# Nanobody variants against an ABM domain-containing protein

The target was an ABM domain-containing protein from Actinomycetes.

Target sequence: MSAENTKKPVIAITRFKAKPEDSEEVKDRHATLASTVRSAVPGLEEARLGRTEDGTWVGVWRWDSQESLRKAQELAHSLPEAEKAFALASDVTGDTLELLQES

Starting nanobody: QLQLVESGGGLVQPGGSLRLSCEASGFIKFITYMGWYRQAPGKQRELVAFISKGGSTNYADSVKGRFTISRDNAKNTVYLQMNSLRPEDTAIYYCATKLEPAFGGGPPKIYWGKGTPVTVSS

Computed backbone of the complex, before any changes:
Amino acid sequence: MSAENTKKPVIAITRFKAKPEDSEEVKDRHATLASTVRSAVPGLEEARLGRTEDGTWVGVWRWDSQESLRKAQELAHSLPEAEKAFALASDVTGDTLELLQES
Amino acid sequence: QLQLVESGGGLVQPGGSLRLSCEASGFIKFITYMGWYRQAPGKQRELVAFISKGGSTNYADSVKGRFTISRDNAKNTVYLQMNSLRPEDTAIYYCATKLEPAFGGGPPKIYWGKGTPVTVSS
């Protein structure tokens, strides 16, 4: 077991809709936001963006702790990159998972 | 970035009226409630009134019947009409918003304006 096994990682899930014509810009703004957040808040370990068959976008961000996630959420309200990314989004919902097991 | 700009405070005699305004701009998509808190010198900040996006209102008992909160969703602005003012209403009035997190879900966080002073005195 690694030394990091004492941390409690969390997964932040964000779901949203966007216009199909905005798809490339959604990807670009997500990449920019993830880069900005990773530079400003230690603990963002992975930032994945996917899309379901029916067109729902799903961001899946792994954080090393709830504390790191909370700091990022607070920072996001002052980040132009977050405002720009979510300007393309509607029907935004989210959830946070404690990561209990990986195989 | 979220910004809250208050206006309308000032000096007024007892029995007078004032209308406070607060305009929200920037990252407003996640605002669920807007309202007003106040803080008199030496006292804790207390709720005055708030209004949901759908128009539901809530008032502190001490202002019921005298103060009216309203909201213009197109302008992202909330107003507090304060009538029949009393010296006890003297305080700094803070615009407040409740925002849900932009990502990942979780409890809303309150964001505050800089405040606008209201003085009710003869």

All structures, and all verdicts on whether a mutation strengthened, weakened or maintained binding, were computed rather than measured.

## Step 1: K29S and E100P

In the nanobody, K29 of CDR1 hydrogen-bonded to the backbone of target A89, and the backbone of E100 in CDR3 bonded to target H77. With both mutated, the modelled interface deteriorated sharply, and the starting design remained the incumbent. The variant could not be placed reliably, so no contacts explained the loss.

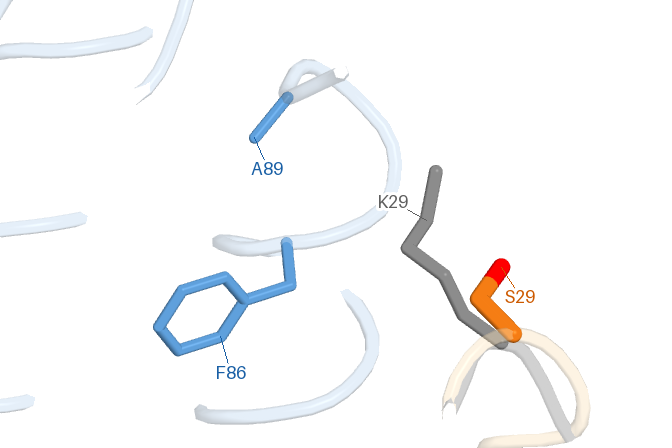
K29S overlaid on the earlier pose near target F86 and A89, with the old side chain gray, the new one orange and target residues blue. The close-ups each come from a single predicted structure, whose polar contacts are dashed; only those that persist from model to model count as bonds in the text.

## Step 2: K29A

Alanine replaced the lysine that reached the backbone of target A89. The modelled interface deteriorated greatly, leaving no dependable pose. Alanine has no side-chain donor, which suggested that the starting design relied on the lysine's hydrogen bond.

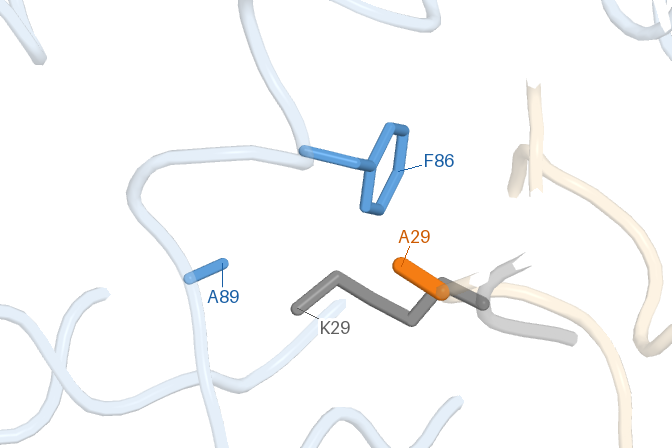
K29A beside target F86 and A89.

## Step 3: K29S and K109Y

This step paired serine at the A89-bonding position with tyrosine at K109, a CDR3 residue that lay against target E74 and formed a salt bridge with it. Again the modelled interface deteriorated severely, with no trustworthy placement. Losing either lysine's polar contact could have contributed.

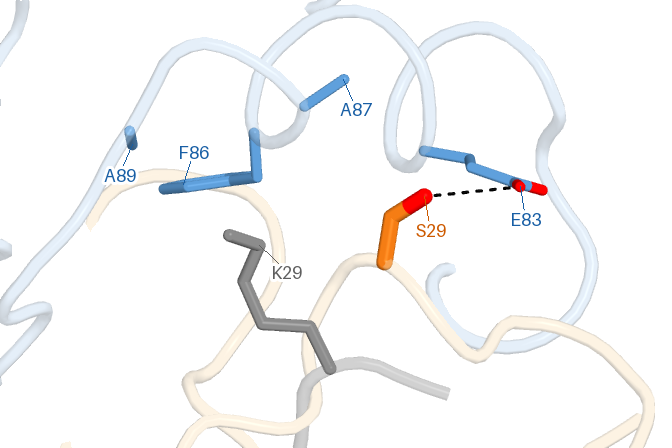
K29S with target E83, F86, A87 and A89.

## Step 4: E100R

The mutation reversed the charge of a CDR3 residue that had held target H77 through its backbone alone. The modelled interface improved, and the variant became the incumbent.

R100 kept that bond and added one to the backbone of target V92, probably because arginine is long and can donate to a carbonyl, as glutamate cannot. Nearby, the backbone of binder G105 gained bonds to target D95 and T96, while binder G104 let go of target T96 and binder F27 left target A76.

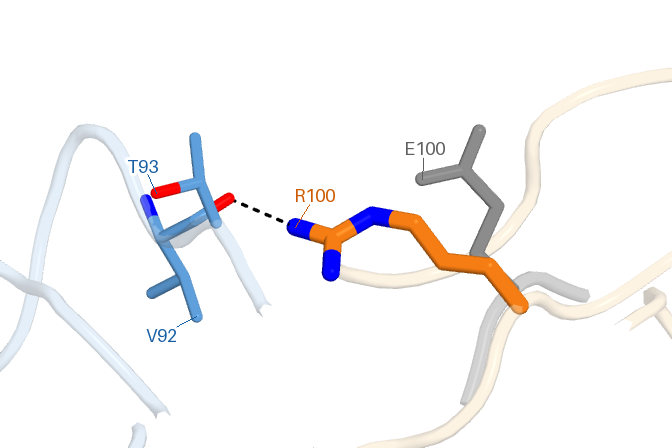
E100R with target V92 and T93.

## Step 5: K29P and A102I

In the incumbent, K29 bonded to the backbones of target F86 and A89, while A102 in CDR3 only grazed target T14, A76, H77, F86 and V92. The modelled interface was essentially unchanged, and neither mutation was kept.

P29 rested on target A89 and V92, and I102 on A76, H77 and F86. Binder F103 traded target L69 for L33 and V37, but binder L99 left target H77 and the K109 salt bridge disappeared. New nonpolar packing may have offset the losses.

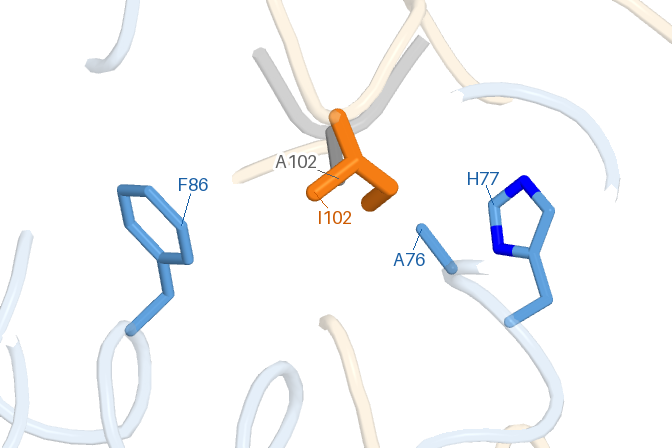
A102I among target A76, H77 and F86.

## Step 6: G26P

G26 in CDR1 made only glancing contact with target E83. With proline there, the modelled interface deteriorated badly, and no reliable pose emerged. So little contact was at stake that proline's restricted backbone, distorting CDR1, seemed the likelier cause.

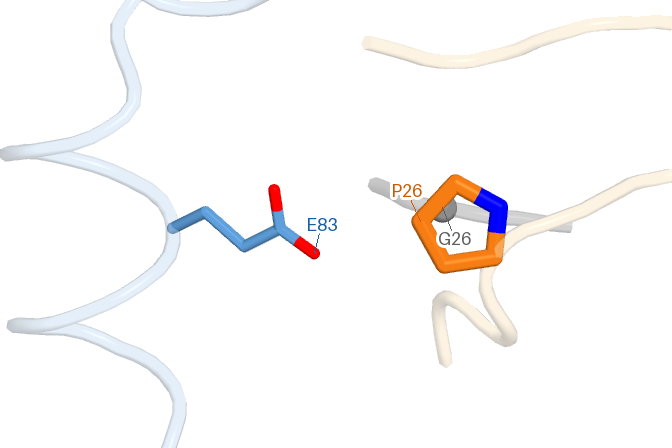
G26P overlaid on the earlier pose near target E83.

## Step 7: P101L

Leucine replaced the CDR3 proline that sat against target Q73. A large deterioration of the modelled interface followed. L101 lay on target H77 and F86 instead, binder A102 shifted onto target V92 and T93, and binder R100 lost its bond to V92. The rearrangement suggested that proline had held the loop in register.

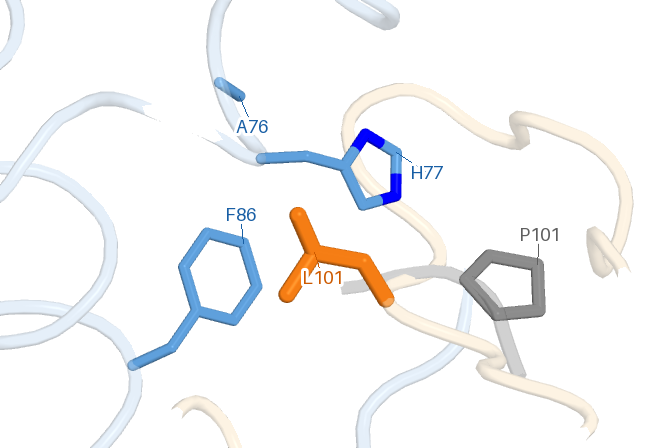
P101L with target A76, H77 and F86, the old binder overlaid on the new pose.

## Step 8: F27H

F27 in CDR1 leaned on target H77, A82 and E83. The modelled interface deteriorated steeply with histidine. H27 bonded to the backbone of target H77 and touched H77 and S78, while binder F30 and R100 lost their contacts with target V92. The smaller, more polar ring apparently could not fill phenylalanine's place on the helix.

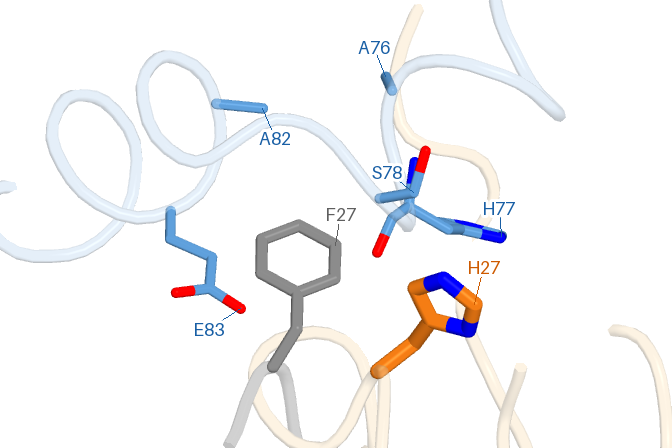
F27H with target A76, H77, S78, A82 and E83.

## Step 9: G104L

The backbone of G104 in CDR3 hydrogen-bonded to T14 on a target strand. On changing it to leucine, the modelled interface deteriorated heavily and the nanobody's position became uncertain. This close backbone approach probably left little room for a side chain.

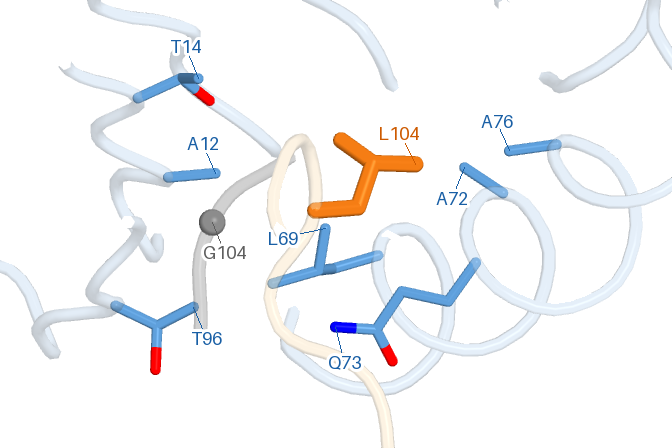
G104L amid target A12, T14, L69, A72, Q73, A76 and T96.

## Step 10: K29A and F30M

Both mutations fell in CDR1, where K29 bonded to the backbones of target F86 and A89, and F30 packed against F86 and V92. The modelled interface improved, and both joined R100 in the incumbent.

A29 only brushed the target, and M30 kept phenylalanine's partners. Binder R100 settled onto target V92 and T93, while binder F103 gained target L33 and gave up packing on L69 and Q73. K29A alone had been very costly in step 2, so R100, the flexible methionine or both may have made the lysine dispensable.

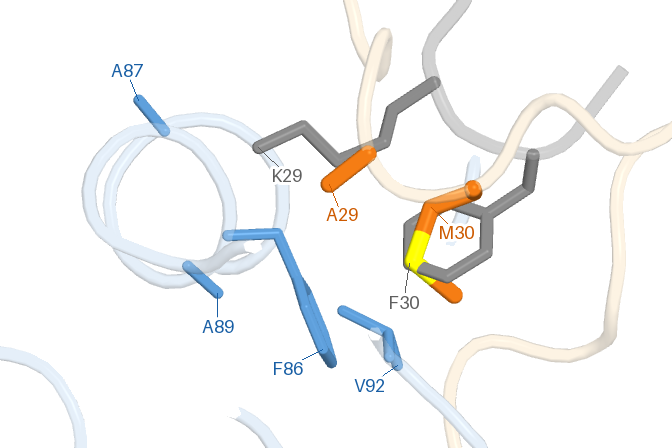
K29A and F30M with target F86, A87, A89 and V92.

## Step 11: Y33A and G105D

Y33 in CDR1 had no consistent target contact, whereas the backbone of G105 in CDR3 bonded to target Q73, D95 and T96. The pair improved the modelled interface and was carried forward.

A33 likewise made no lasting contact. D105 kept the bonds to target Q73 and T96 and packed along G94 and D95, while binder M30 lost target V92. The added packing may have outweighed the repulsion expected from the nearby D95, but an indirect effect of Y33A was also possible.

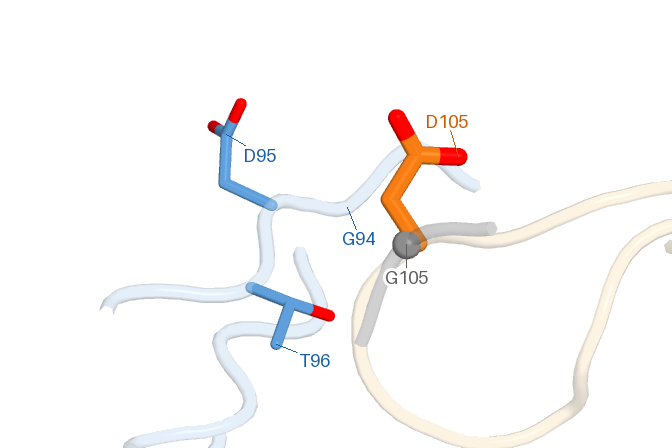
G105D beside target G94, D95 and T96.

## Step 12: G26R and G104R

Arginines replaced G26, which skimmed target E83, and G104, whose backbone bonded to target T14. The modelled interface deteriorated drastically, and no credible complex was predicted. Crowding at binder position 104 would agree with step 9, although this pair did not isolate it.

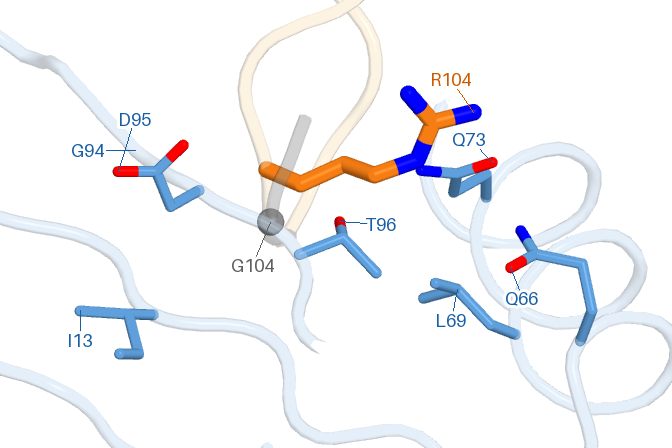
G104R with target I13, Q66, L69, Q73, G94, D95 and T96.

## Step 13: F103S and D105L

F103 in CDR3 occupied a pocket of target L33, V37, W61, A72 and A76, with its backbone bonded to Q73. Binder D105 lay along target G94 and D95 and bonded to Q73 and T96. The modelled interface deteriorated greatly, without a settled pose. Small, polar serine presumably left the hydrophobic pocket empty, though the leucine may also have hurt.

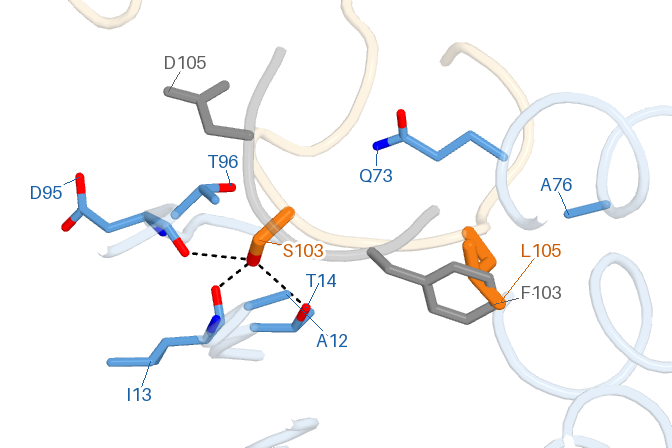
F103S and D105L with target A12, I13, T14, Q73, A76, D95 and T96.

## Step 14: F27S and F103M

These mutations took one aromatic ring from target H77, A82 and E83 and another from the pocket around target W61. The result was a severe deterioration of the modelled interface. No dependable contacts could be read, and the loss of either ring's broad nonpolar face might have been responsible.

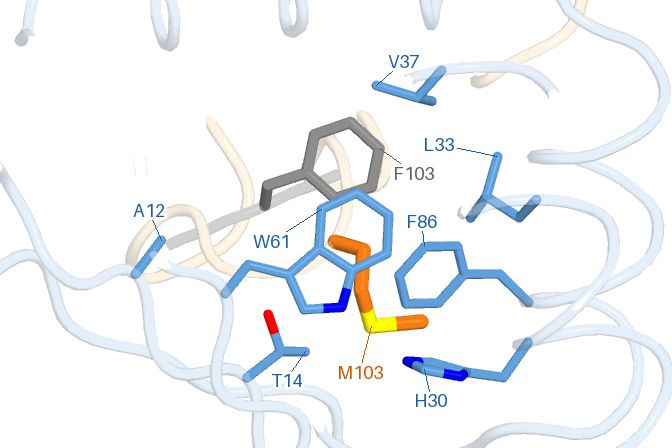
F103M with target A12, T14, H30, L33, V37, W61 and F86.

## Step 15: P101V

Valine took the place of the proline resting on target Q73. The modelled interface deteriorated. V101 still touched Q73, and binder F103 even gained target W63, so the contacts did not explain the result. As with leucine, the loop may have missed proline's rigidity.

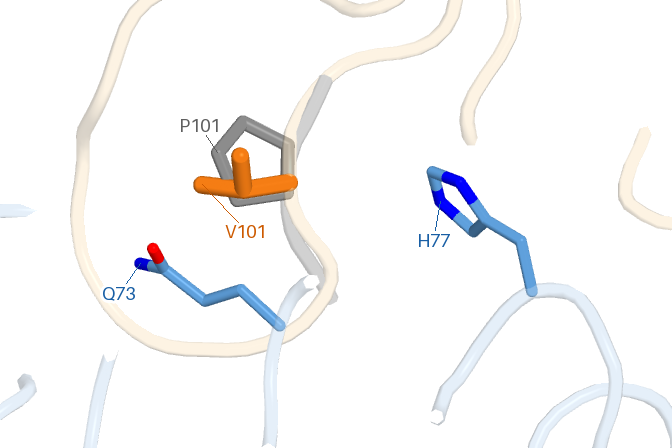
P101V beside target Q73 and H77.

## Step 16: G26R and F27K

G26 lay at the edge of target E83, and F27 covered H77, A82 and E83. With basic residues at both positions, the modelled interface deteriorated.

R26 bonded to the backbone of target H77, but K27 scarcely reached E83. Binder A29 gained contacts with target E83 and F86, while binder Q1 lost its bond to E83 and binder R100 left target T93. The new contacts seemingly did not repay the lost aromatic packing.

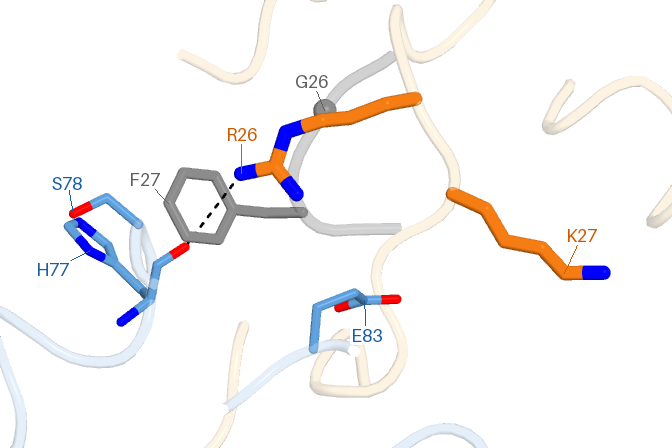
F27K and G26R with target H77, S78 and E83, the old binder overlaid on the new pose.

## Step 17: R100K and A102I

R100 lay across target V92 and T93 with its backbone bonded to H77, and binder A102 touched target F86. Together the mutations made the modelled interface deteriorate.

K100 kept target H77 and V92, bonding to the latter's backbone, but lacked T93. I102 packed against target A76, H77 and F86 and made a backbone bond to T14. Binder M30 and F103 also regained packing, so the contacts offered no clear explanation, and neither mutation could be singled out.

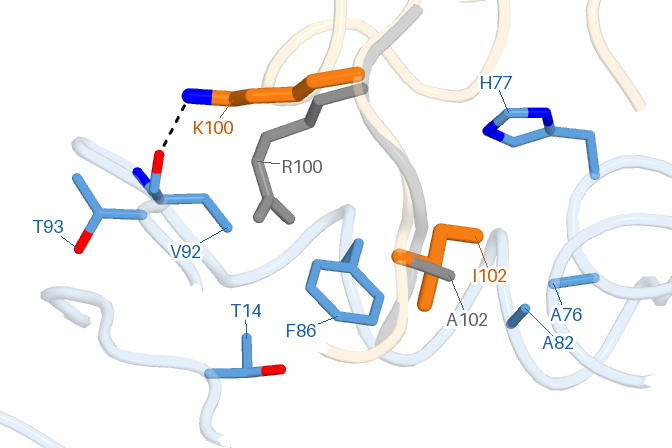
A102I and R100K with target T14, A76, H77, A82, F86, V92 and T93.

## Step 18: R100P

Proline replaced the arginine that linked target H77 to V92 and T93. The modelled interface deteriorated sharply. P100 retained only the backbone bond to H77, and binder G104 lost its bond to target T14. Proline was probably too short to span the site and may also have bent the loop.

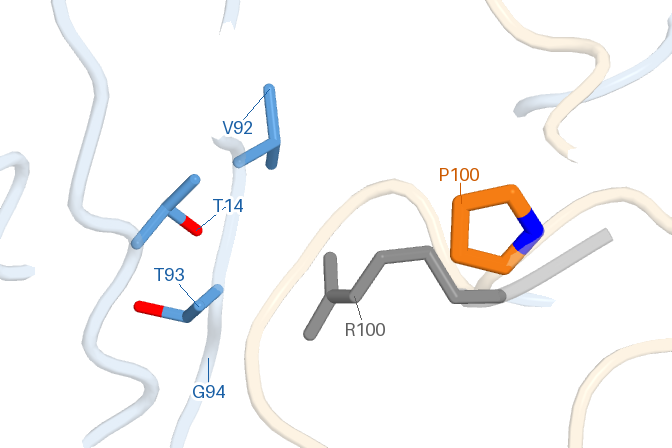
R100P with target T14, V92, T93 and G94.

## Step 19: F27H

Histidine was tried in the current incumbent, where F27 still rested on target H77, A82 and E83. The modelled interface deteriorated, though by a smaller margin than in step 8.

H27 slid onto target S78, L79 and P80 while keeping E83. The backbones of binder I28 and A29 bonded to E83 in place of Q1, and binder R100 lost target T93. In both backgrounds histidine left target A82, suggesting that this patch preferred a nonpolar ring.

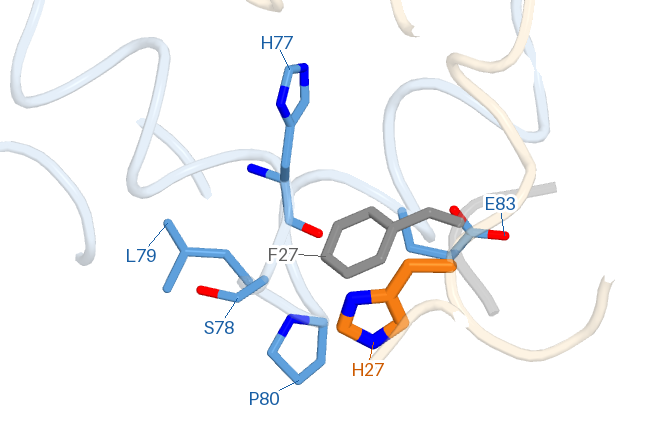
F27H with target H77, S78, L79, P80 and E83, the old binder overlaid on the new pose.

## The best design and what the predictions favored

The best design was the incumbent from step 11, carrying K29A, F30M, Y33A, E100R and G105D. Its modelled interface was confidently placed and greatly improved over the start.

Final nanobody: QLQLVESGGGLVQPGGSLRLSCEASGFIAMITAMGWYRQAPGKQRELVAFISKGGSTNYADSVKGRFTISRDNAKNTVYLQMNSLRPEDTAIYYCATKLRPAFGDGPPKIYWGKGTPVTVSS

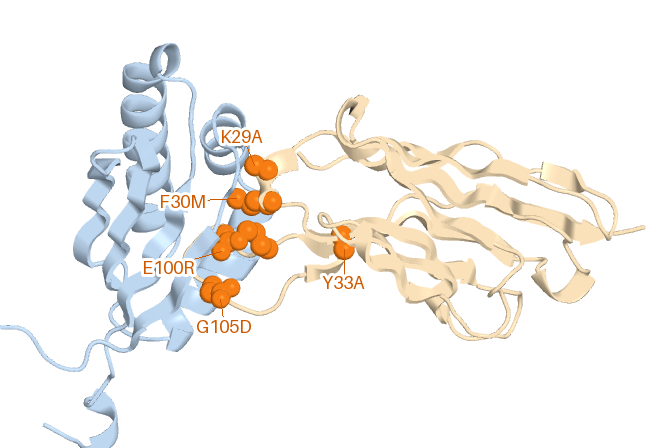
The whole final complex, with the target pale blue, the binder pale orange and side chains that differ from the start as orange spheres.

The predictions favored a CDR3 that bridged the target's helices and strands. Phenylalanine at binder position 103 filled the hydrophobic pocket of target L33, V37, W61, A72 and A76, although it was never mutated alone. Arginine at 100 reached target V92 and T93, proline at 101 appeared to shape the loop, and glycine at 104 brought the backbone up to target T14. Alanine sufficed at 102, and aspartate at 105 was accommodated despite the like charge of target D95. Binder L99 and Y111 also lay against target H77 but were not varied.

In CDR1, the predictions favored phenylalanine at 27 against target H77, A82 and E83, with a hydrophobic residue at 30 on target F86. Lysine at 29 mattered in the starting design, but alanine served alongside M30 and R100.

The predictions disfavored bulk at binder position 104, proline at 26 or 100, polar residues at 27, and leucine or valine at 101. They also went against both pairs that removed F103, and against K100 with I102 despite that pair's added contacts.